Tuning a minibinder against a GrpB family protein

The target is a GrpB family protein from Gammaproteobacteria: MYLFPPNSQWQVDFEIEKNALELNFLGEIEIFHVGSTAVKGLWAKDCIDLLGVVKELSKVQILSLNFGNLGYIYKGEYGIQGRAYFTKQYRKAHLHIFQQGDENIEKHLKFVNLMRDNSDLISEFNTLKQELHTRYPKDKASYQNAKAFFYNRINNL

The starting design is an 86-residue minibinder: GEEEVKAQLKVALKELAEVLEAKYAEYAAAGGDPDEPPEFTDEEDRKVAKIQMKINKLILKLPPKEQEKYAKKMQEIDNEYMRPLQ

Co-folded model of the target and the binder:
């Protein structure tokens, strides 16, 4: 089972990860809670998504050399141009770092803000996720692909 | 000295490339979603993390200009083998 009901611990977990990352980054970084766990009432995978914003993306690898001590693993762009991507297994977390001005920053923040303002959208996405999880109980790839329609709709609002 | 650190870095970077190349070949053969990058198990992540930490510790022993050079080499390896199929 990879889909979980809303959990108030997700916000607490985000704050713990944010503070640890800020203390271990060797430069300036601004960190935001993003993804489904940032939206009250939204069902989600039990994974904290963090958005990091920096002045110079080219320096992130050097400035983040201590992130391994926290359990974060550098994944490069991992399919998204202009991203420095990190993953952590225990407490599962994904960190997405972009340079100031990157359009992906606005996309991440827009999703959270729109969902937080729209209980009907939260209910709709919860229903969709539960239906897809029933249809693809062991196939996360198909589940993720089928959600793309909803994300595209949000991005066009 | 600096030359010994560079020799150790070259070995560790080769190790990272070999581990990631093997994972990428497995991912390419599995027939999954070509638009998604490879997924790593917890064990695979720990193996990669050990190598990356070794590389990072060695990089920190070098002058800043050399740090940038080798950090870029690791980034190129990570980007090469952690991308979707083309």
């Amino acid at each position: 089972m990879y889909l979980f009901p809303p959990n108030s611990q997700w916000q607490v977990d985000f704050e713990i990860e944010k503070n640890a990352l800020e203390l271990n980054f060797l430069g300036e970084i601004e960190i935001f809670h993003v993804g489904s766990t940032a939206v009250k009432g939204l069902w989600a995978k039990d994974c904290i998504d963090l958005l990091g914003v920096v002045k110079e993306l080219s320096k992130v690898q050097i400035l983040s050399l201590n992130f391994g001590n926290l359990g974060y693993i550098y994944k490069g762009e991992y399919g998204i141009q202009g991203r420095a991507y990190f993953t952590k297994q225990y407490r599962k977390a994904h960190l997405h770092i972009f340079q100031q001005g990157d359009e992906n920053i606005e996309k991440h923040l827009k999703f959270v803000n729109l969902m937080r303002d729209n209980s009907d959208l939260i209910s709709e996405f919860n229903t969709l996720k539960q239906e897809l999880h029933t249809r693809y109980p062991k196939d996360k790839a198909s589940y993720q692909n089928a959600k793309a329609f909803f994300y595209n709709r949000i991005n066009n609002l | 000295g600096e030359e010994e650190v560079k020799a150790q870095l070259k070995v560790a970077l080769k190790e990272l490339a070999e581990v990631l190349e093997a994972k990428y070949a497995e991912y390419a053969a599995a027939g999954g979603d070509p638009d998604e990058p490879p997924e790593f198990t917890d064990e695979e992540d720990r193996k990669v993390a050990k190598i990356q930490m070794k590389i990072n510790k060695l990089i920190l022993k070098l002058p800043p200009k050399e740090q940038e050079k080798y950090a870029k080499k690791m980034q190129e390896i990570d980007n090469e083998y952690m991308r979707p199929l083309q």

The site spans a target helix bearing Gln61, Ile62 and Leu65, a strand bearing Ile73, Tyr74 and Lys75, and loops bearing Tyr78 and Gln89. The binder meets it with its second and third helices and the loops that flank them. Every effect on binding is judged by computer from a modelled interface, so neither structures nor outcomes are measured. Each round makes one edit to the working design, the best variant so far.

The first round tries Glu36Lys, at a binder loop position with no lasting contact with the target. Predicted binding is essentially unchanged, and the edit is set aside. The lysine finds no regular partner either, which may be why reversing the charge matters little in this design.

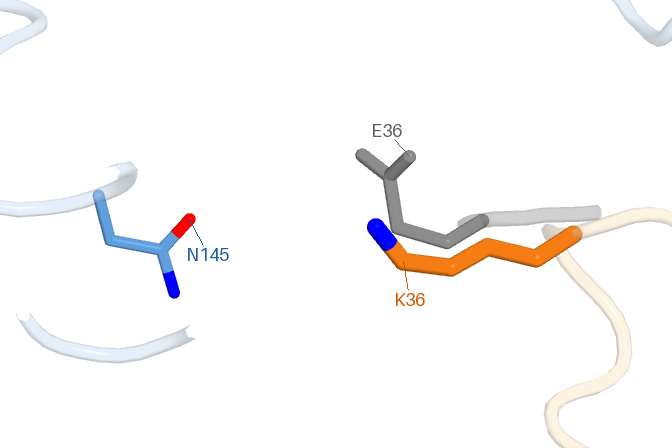
Glu36Lys is shown with target Asn145, with the old side chain in gray, the new one in orange and the target in blue. The close-ups each come from a single predicted structure, whose polar contacts are dashed; some don't hold up in repeat predictions, and the text doesn't count them.

Round two tests Asp45Tyr in the binder's second helix. The aspartate lies against target Ile73, hydrogen-bonds to target Gln89 and forms a salt bridge with target Lys75. Predicted binding is weaker, so Asp45 stays. The variant cannot be placed reliably, but a likely cost is the salt bridge, which a bulky, neutral ring cannot supply.

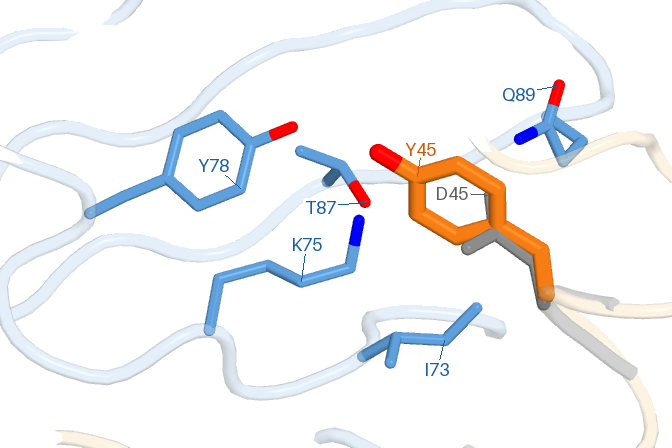
Asp45Tyr is laid onto the earlier design's pose among target Ile73, Lys75, Tyr78, Thr87 and Gln89.

Round three makes Pro37Glu, replacing a binder loop proline that rests on target Tyr78. The result is much weaker predicted binding, and the edit is dropped. No trustworthy bound arrangement emerges. Proline stiffens a loop and offers a nonpolar ring to an aromatic neighbor, and a flexible, charged glutamate probably does neither job.

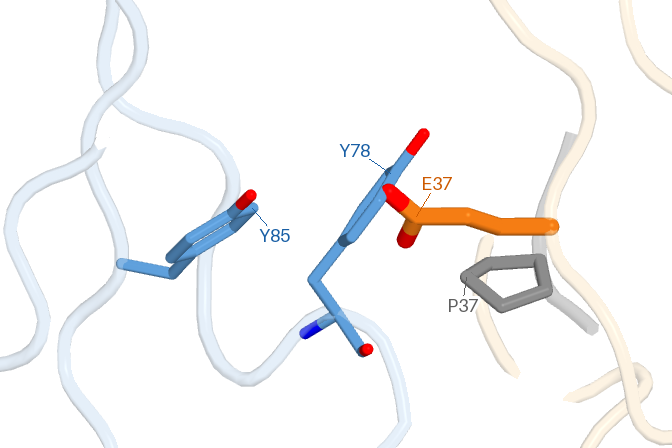
Pro37Glu is overlaid on the earlier design's pose with target Tyr78 and Tyr85.

In round four, Pro37Ala puts a small nonpolar residue at the same contact with target Tyr78. Predicted binding weakens, though less than with glutamate, and proline is retained. The placement is again uncertain. Being small and uncharged is apparently not enough, which points to the shape or rigidity of proline.

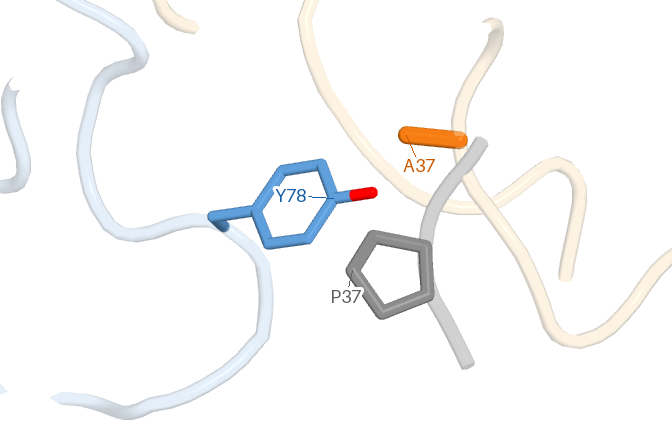
Pro37Ala appears beside target Tyr78.

Round five tries Ala49Gly in the second helix, removing a methyl group that sits against target Ile73. Predicted binding is stronger, and Gly49 enters the working design. The glycine only grazes Ile73. Since glycine usually costs a helix some stability and no contact is gained, the contacts do not explain this result.

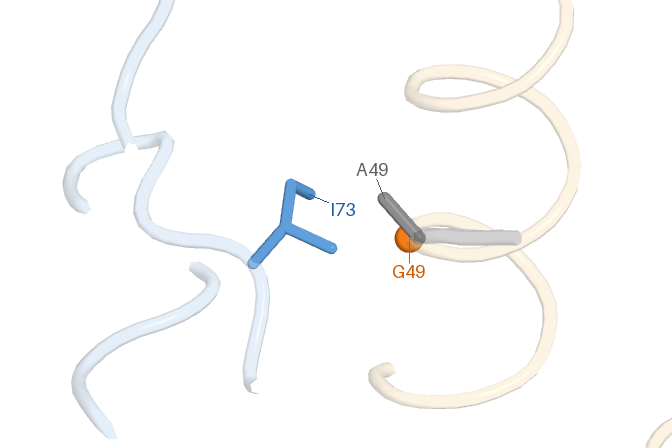
Ala49Gly is drawn with target Ile73.

Round six moves to the third helix with Gln75Lys. The binder's glutamine lies against target Tyr74 and hydrogen-bonds to it. Predicted binding holds about level, so the glutamine remains. The lysine leans on target Gln61 instead, while binder Ala71 loses its contact with that residue, an exchange that may roughly balance out.

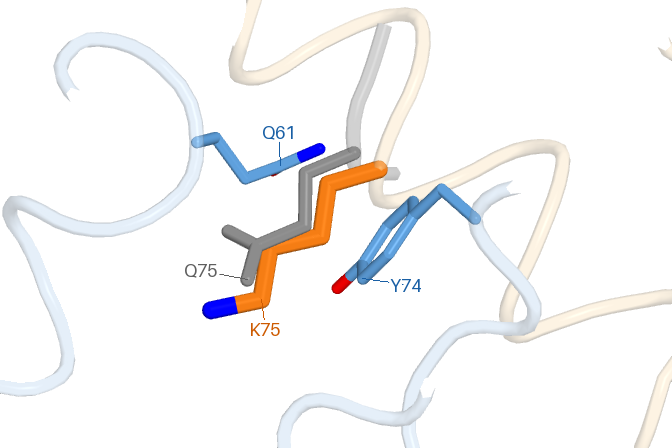
Gln75Lys is shown with target Gln61 and Tyr74.

Round seven repeats Pro37Glu, now alongside Gly49, with the proline still resting on target Tyr78 beforehand. Once more predicted binding is much weaker, and the edit is discarded. The variant again has no dependable placement, suggesting that Gly49 does not relieve the need for this proline.

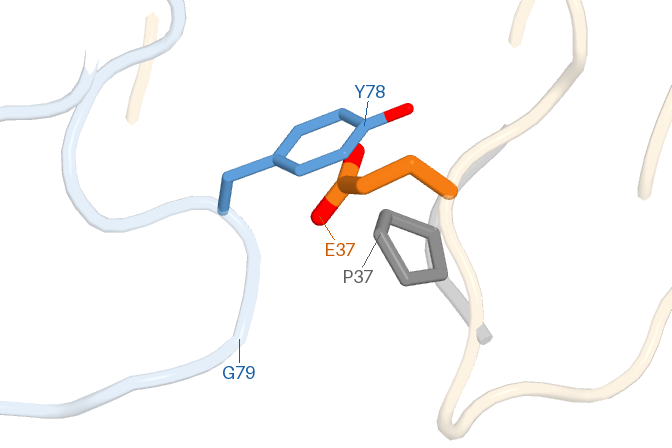
Pro37Glu is superimposed on the earlier design's pose near target Tyr78 and Gly79.

Round eight returns to Glu36Lys, where the binder's glutamate still has no consistent partner. This time predicted binding strengthens, and Lys36 is carried forward. The lysine brushes target Asn145, a contact too light to be a sure explanation. The only sequence difference from round one is Gly49, so an edit's computed effect can depend on its background.

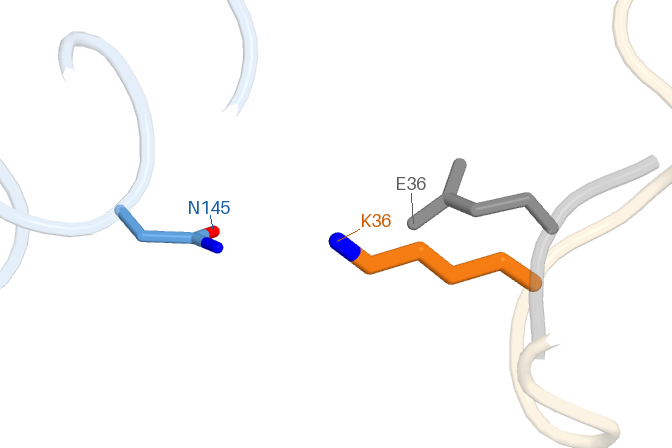
Glu36Lys appears with target Asn145.

Round nine tests Asn56Tyr in the second helix. The asparagine sits against target Leu65 and hydrogen-bonds to its backbone. Predicted binding becomes much weaker, and Asn56 stays. Tyrosine still touches Leu65 but makes no such bond, and its large ring may fit poorly this close to the target helix.

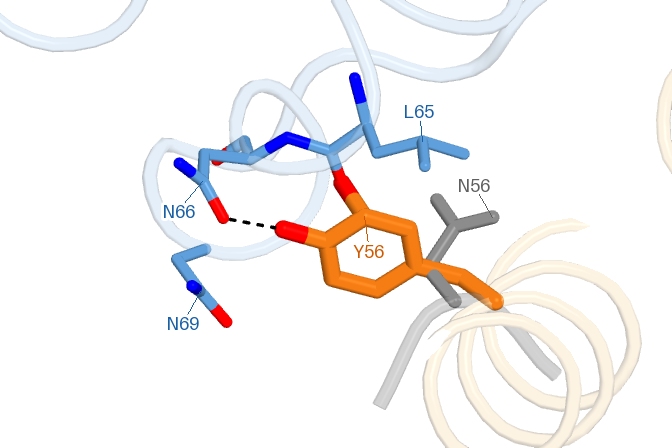
Asn56Tyr is drawn among target Leu65, Asn66 and Asn69.

Round ten makes Arg46Ala, also in the second helix, removing a side chain that hydrogen-bonds to target Gln89. Stronger predicted binding follows, and Ala46 joins the working design. The alanine makes no persistent contact itself. Binder Asp45 gains a hydrogen bond to Gln89 and binder Gln52 settles against target Tyr74, while binder Asp42 loses a backbone hydrogen bond to Gln89. The arginine may have been competing with Asp45 for the same partner.

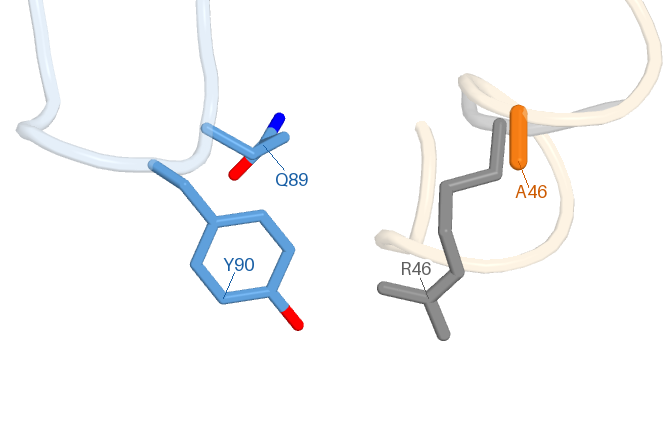
Arg46Ala is shown with target Gln89 and Tyr90.

Round eleven tries Pro37Tyr, placing an aromatic ring where the binder's proline meets target Tyr78. Predicted binding is far weaker, so proline is kept. The tyrosine touches target Tyr78 and Gly79 and hydrogen-bonds to the backbone of both, so the contacts alone do not account for the loss. All three replacements give up proline's constraint on the backbone, a plausible common cause.

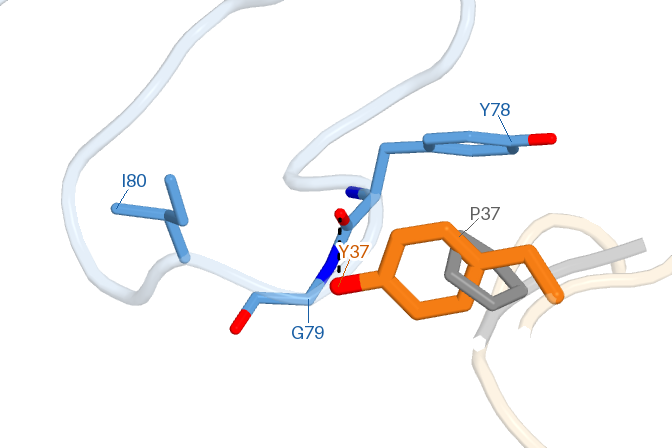
Pro37Tyr appears with target Tyr78, Gly79 and Ile80.

In round twelve, Val48Ala shortens a second-helix residue that only skims target Ile73. This leaves predicted binding much weaker, and the edit is dropped. Alanine has no regular contact with the target, and binder Asn56 loses its hydrogen bond to the backbone of target Leu65. The valine may help seat the helix, a larger role than its light contact suggests.

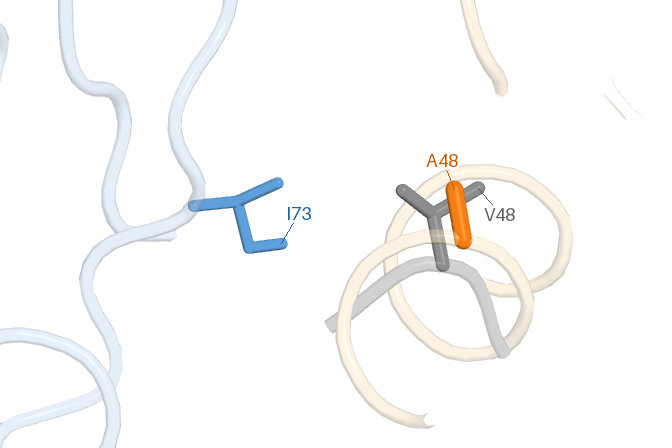
Val48Ala is drawn beside target Ile73.

Round thirteen tests Asp78Val in the third helix, where the binder's aspartate lies against target Tyr74. Predicted binding comes out stronger, and Val78 is adopted. Valine touches both Tyr74 and Lys75 of the target, while binder Asp45 gains contact with target Gln89 and binder Ile59 with target Leu65. A nonpolar side chain probably suits the tyrosine ring and the lysine's hydrocarbon stem better than a carboxylate, which is costly to shield from water.

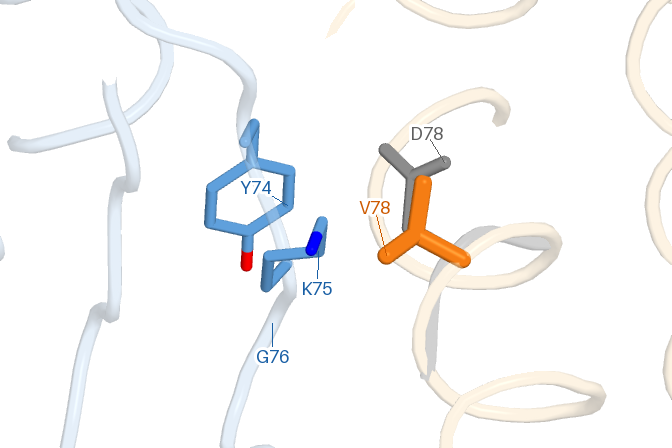
Asp78Val is shown with target Tyr74, Lys75 and Gly76.

Round fourteen makes Leu60Arg, at a second-helix leucine that touches target Leu65. There is little change in predicted binding, and the leucine stays. Arginine keeps that contact and adds a hydrogen bond to target Asn66, but binder Asn56 loses its bond to the Leu65 backbone. The gain and loss may cancel.

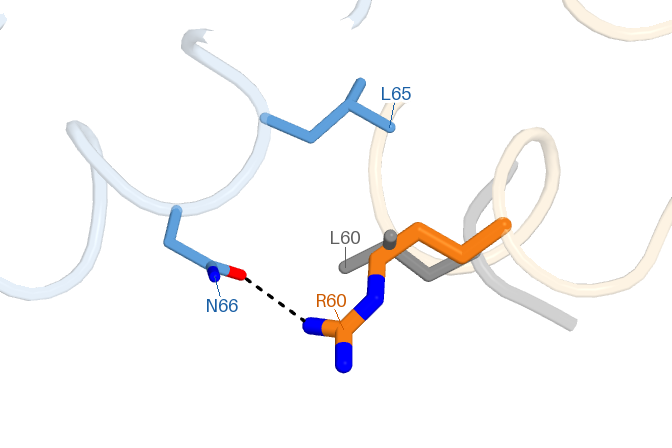
Leu60Arg appears with target Leu65 and Asn66.

Round fifteen tries Asn56Val, replacing the asparagine that touches target Leu65 and bonds to its backbone. Predicted binding is about the same, and the working design keeps Asn56. Valine rests on Leu65 without the hydrogen bond, and binder Ile59 and Leu60 lose touch with that residue. Because valine can forgo the bond, the large loss with tyrosine more likely reflects bulk.

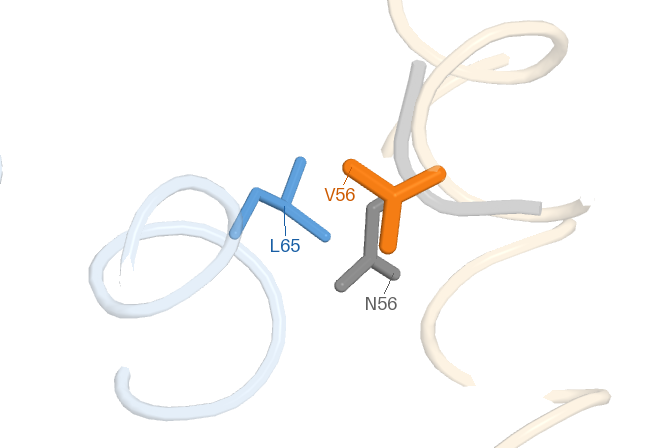
Asn56Val is drawn beside target Leu65.

The best design overall combines Glu36Lys, Arg46Ala, Ala49Gly and Asp78Val. Its predicted binding is much stronger than that of the start, and its interface is modelled with confidence, including a hydrogen bond from binder Lys36 to target Asn145.

Its sequence is: GEEEVKAQLKVALKELAEVLEAKYAEYAAAGGDPDKPPEFTDEEDAKVGKIQMKINKLILKLPPKEQEKYAKKMQEIVNEYMRPLQ

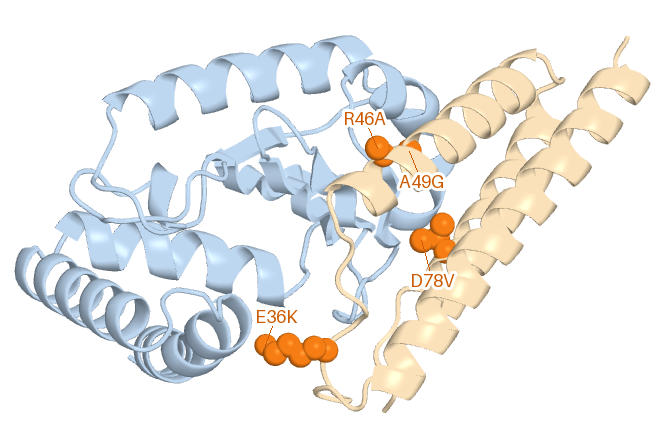
The whole final complex has the target in pale blue and the binder in pale orange, with side chains that differ from the start as orange spheres.

Against this target, the predictions favor a binder with proline at position 37 on target Tyr78, aspartate at 45 paired with target Lys75, and valine rather than alanine at 48 near target Ile73. They prefer a nonpolar valine at binder position 78 against target Tyr74 and Lys75, and a compact residue at 56, asparagine or valine, against target Leu65. Glycine at binder position 49, alanine at 46 and, once Gly49 is present, lysine at 36 are also favored, for less certain reasons. Binder Gln52 and Asn79 hydrogen-bond to the target backbone in the model, though no round tests them.

The predictions weigh against replacing binder Pro37, trimming Val48, or putting a bulky tyrosine at position 45 or 56. Adding a positive charge at binder position 60 or 75 brings no computed benefit.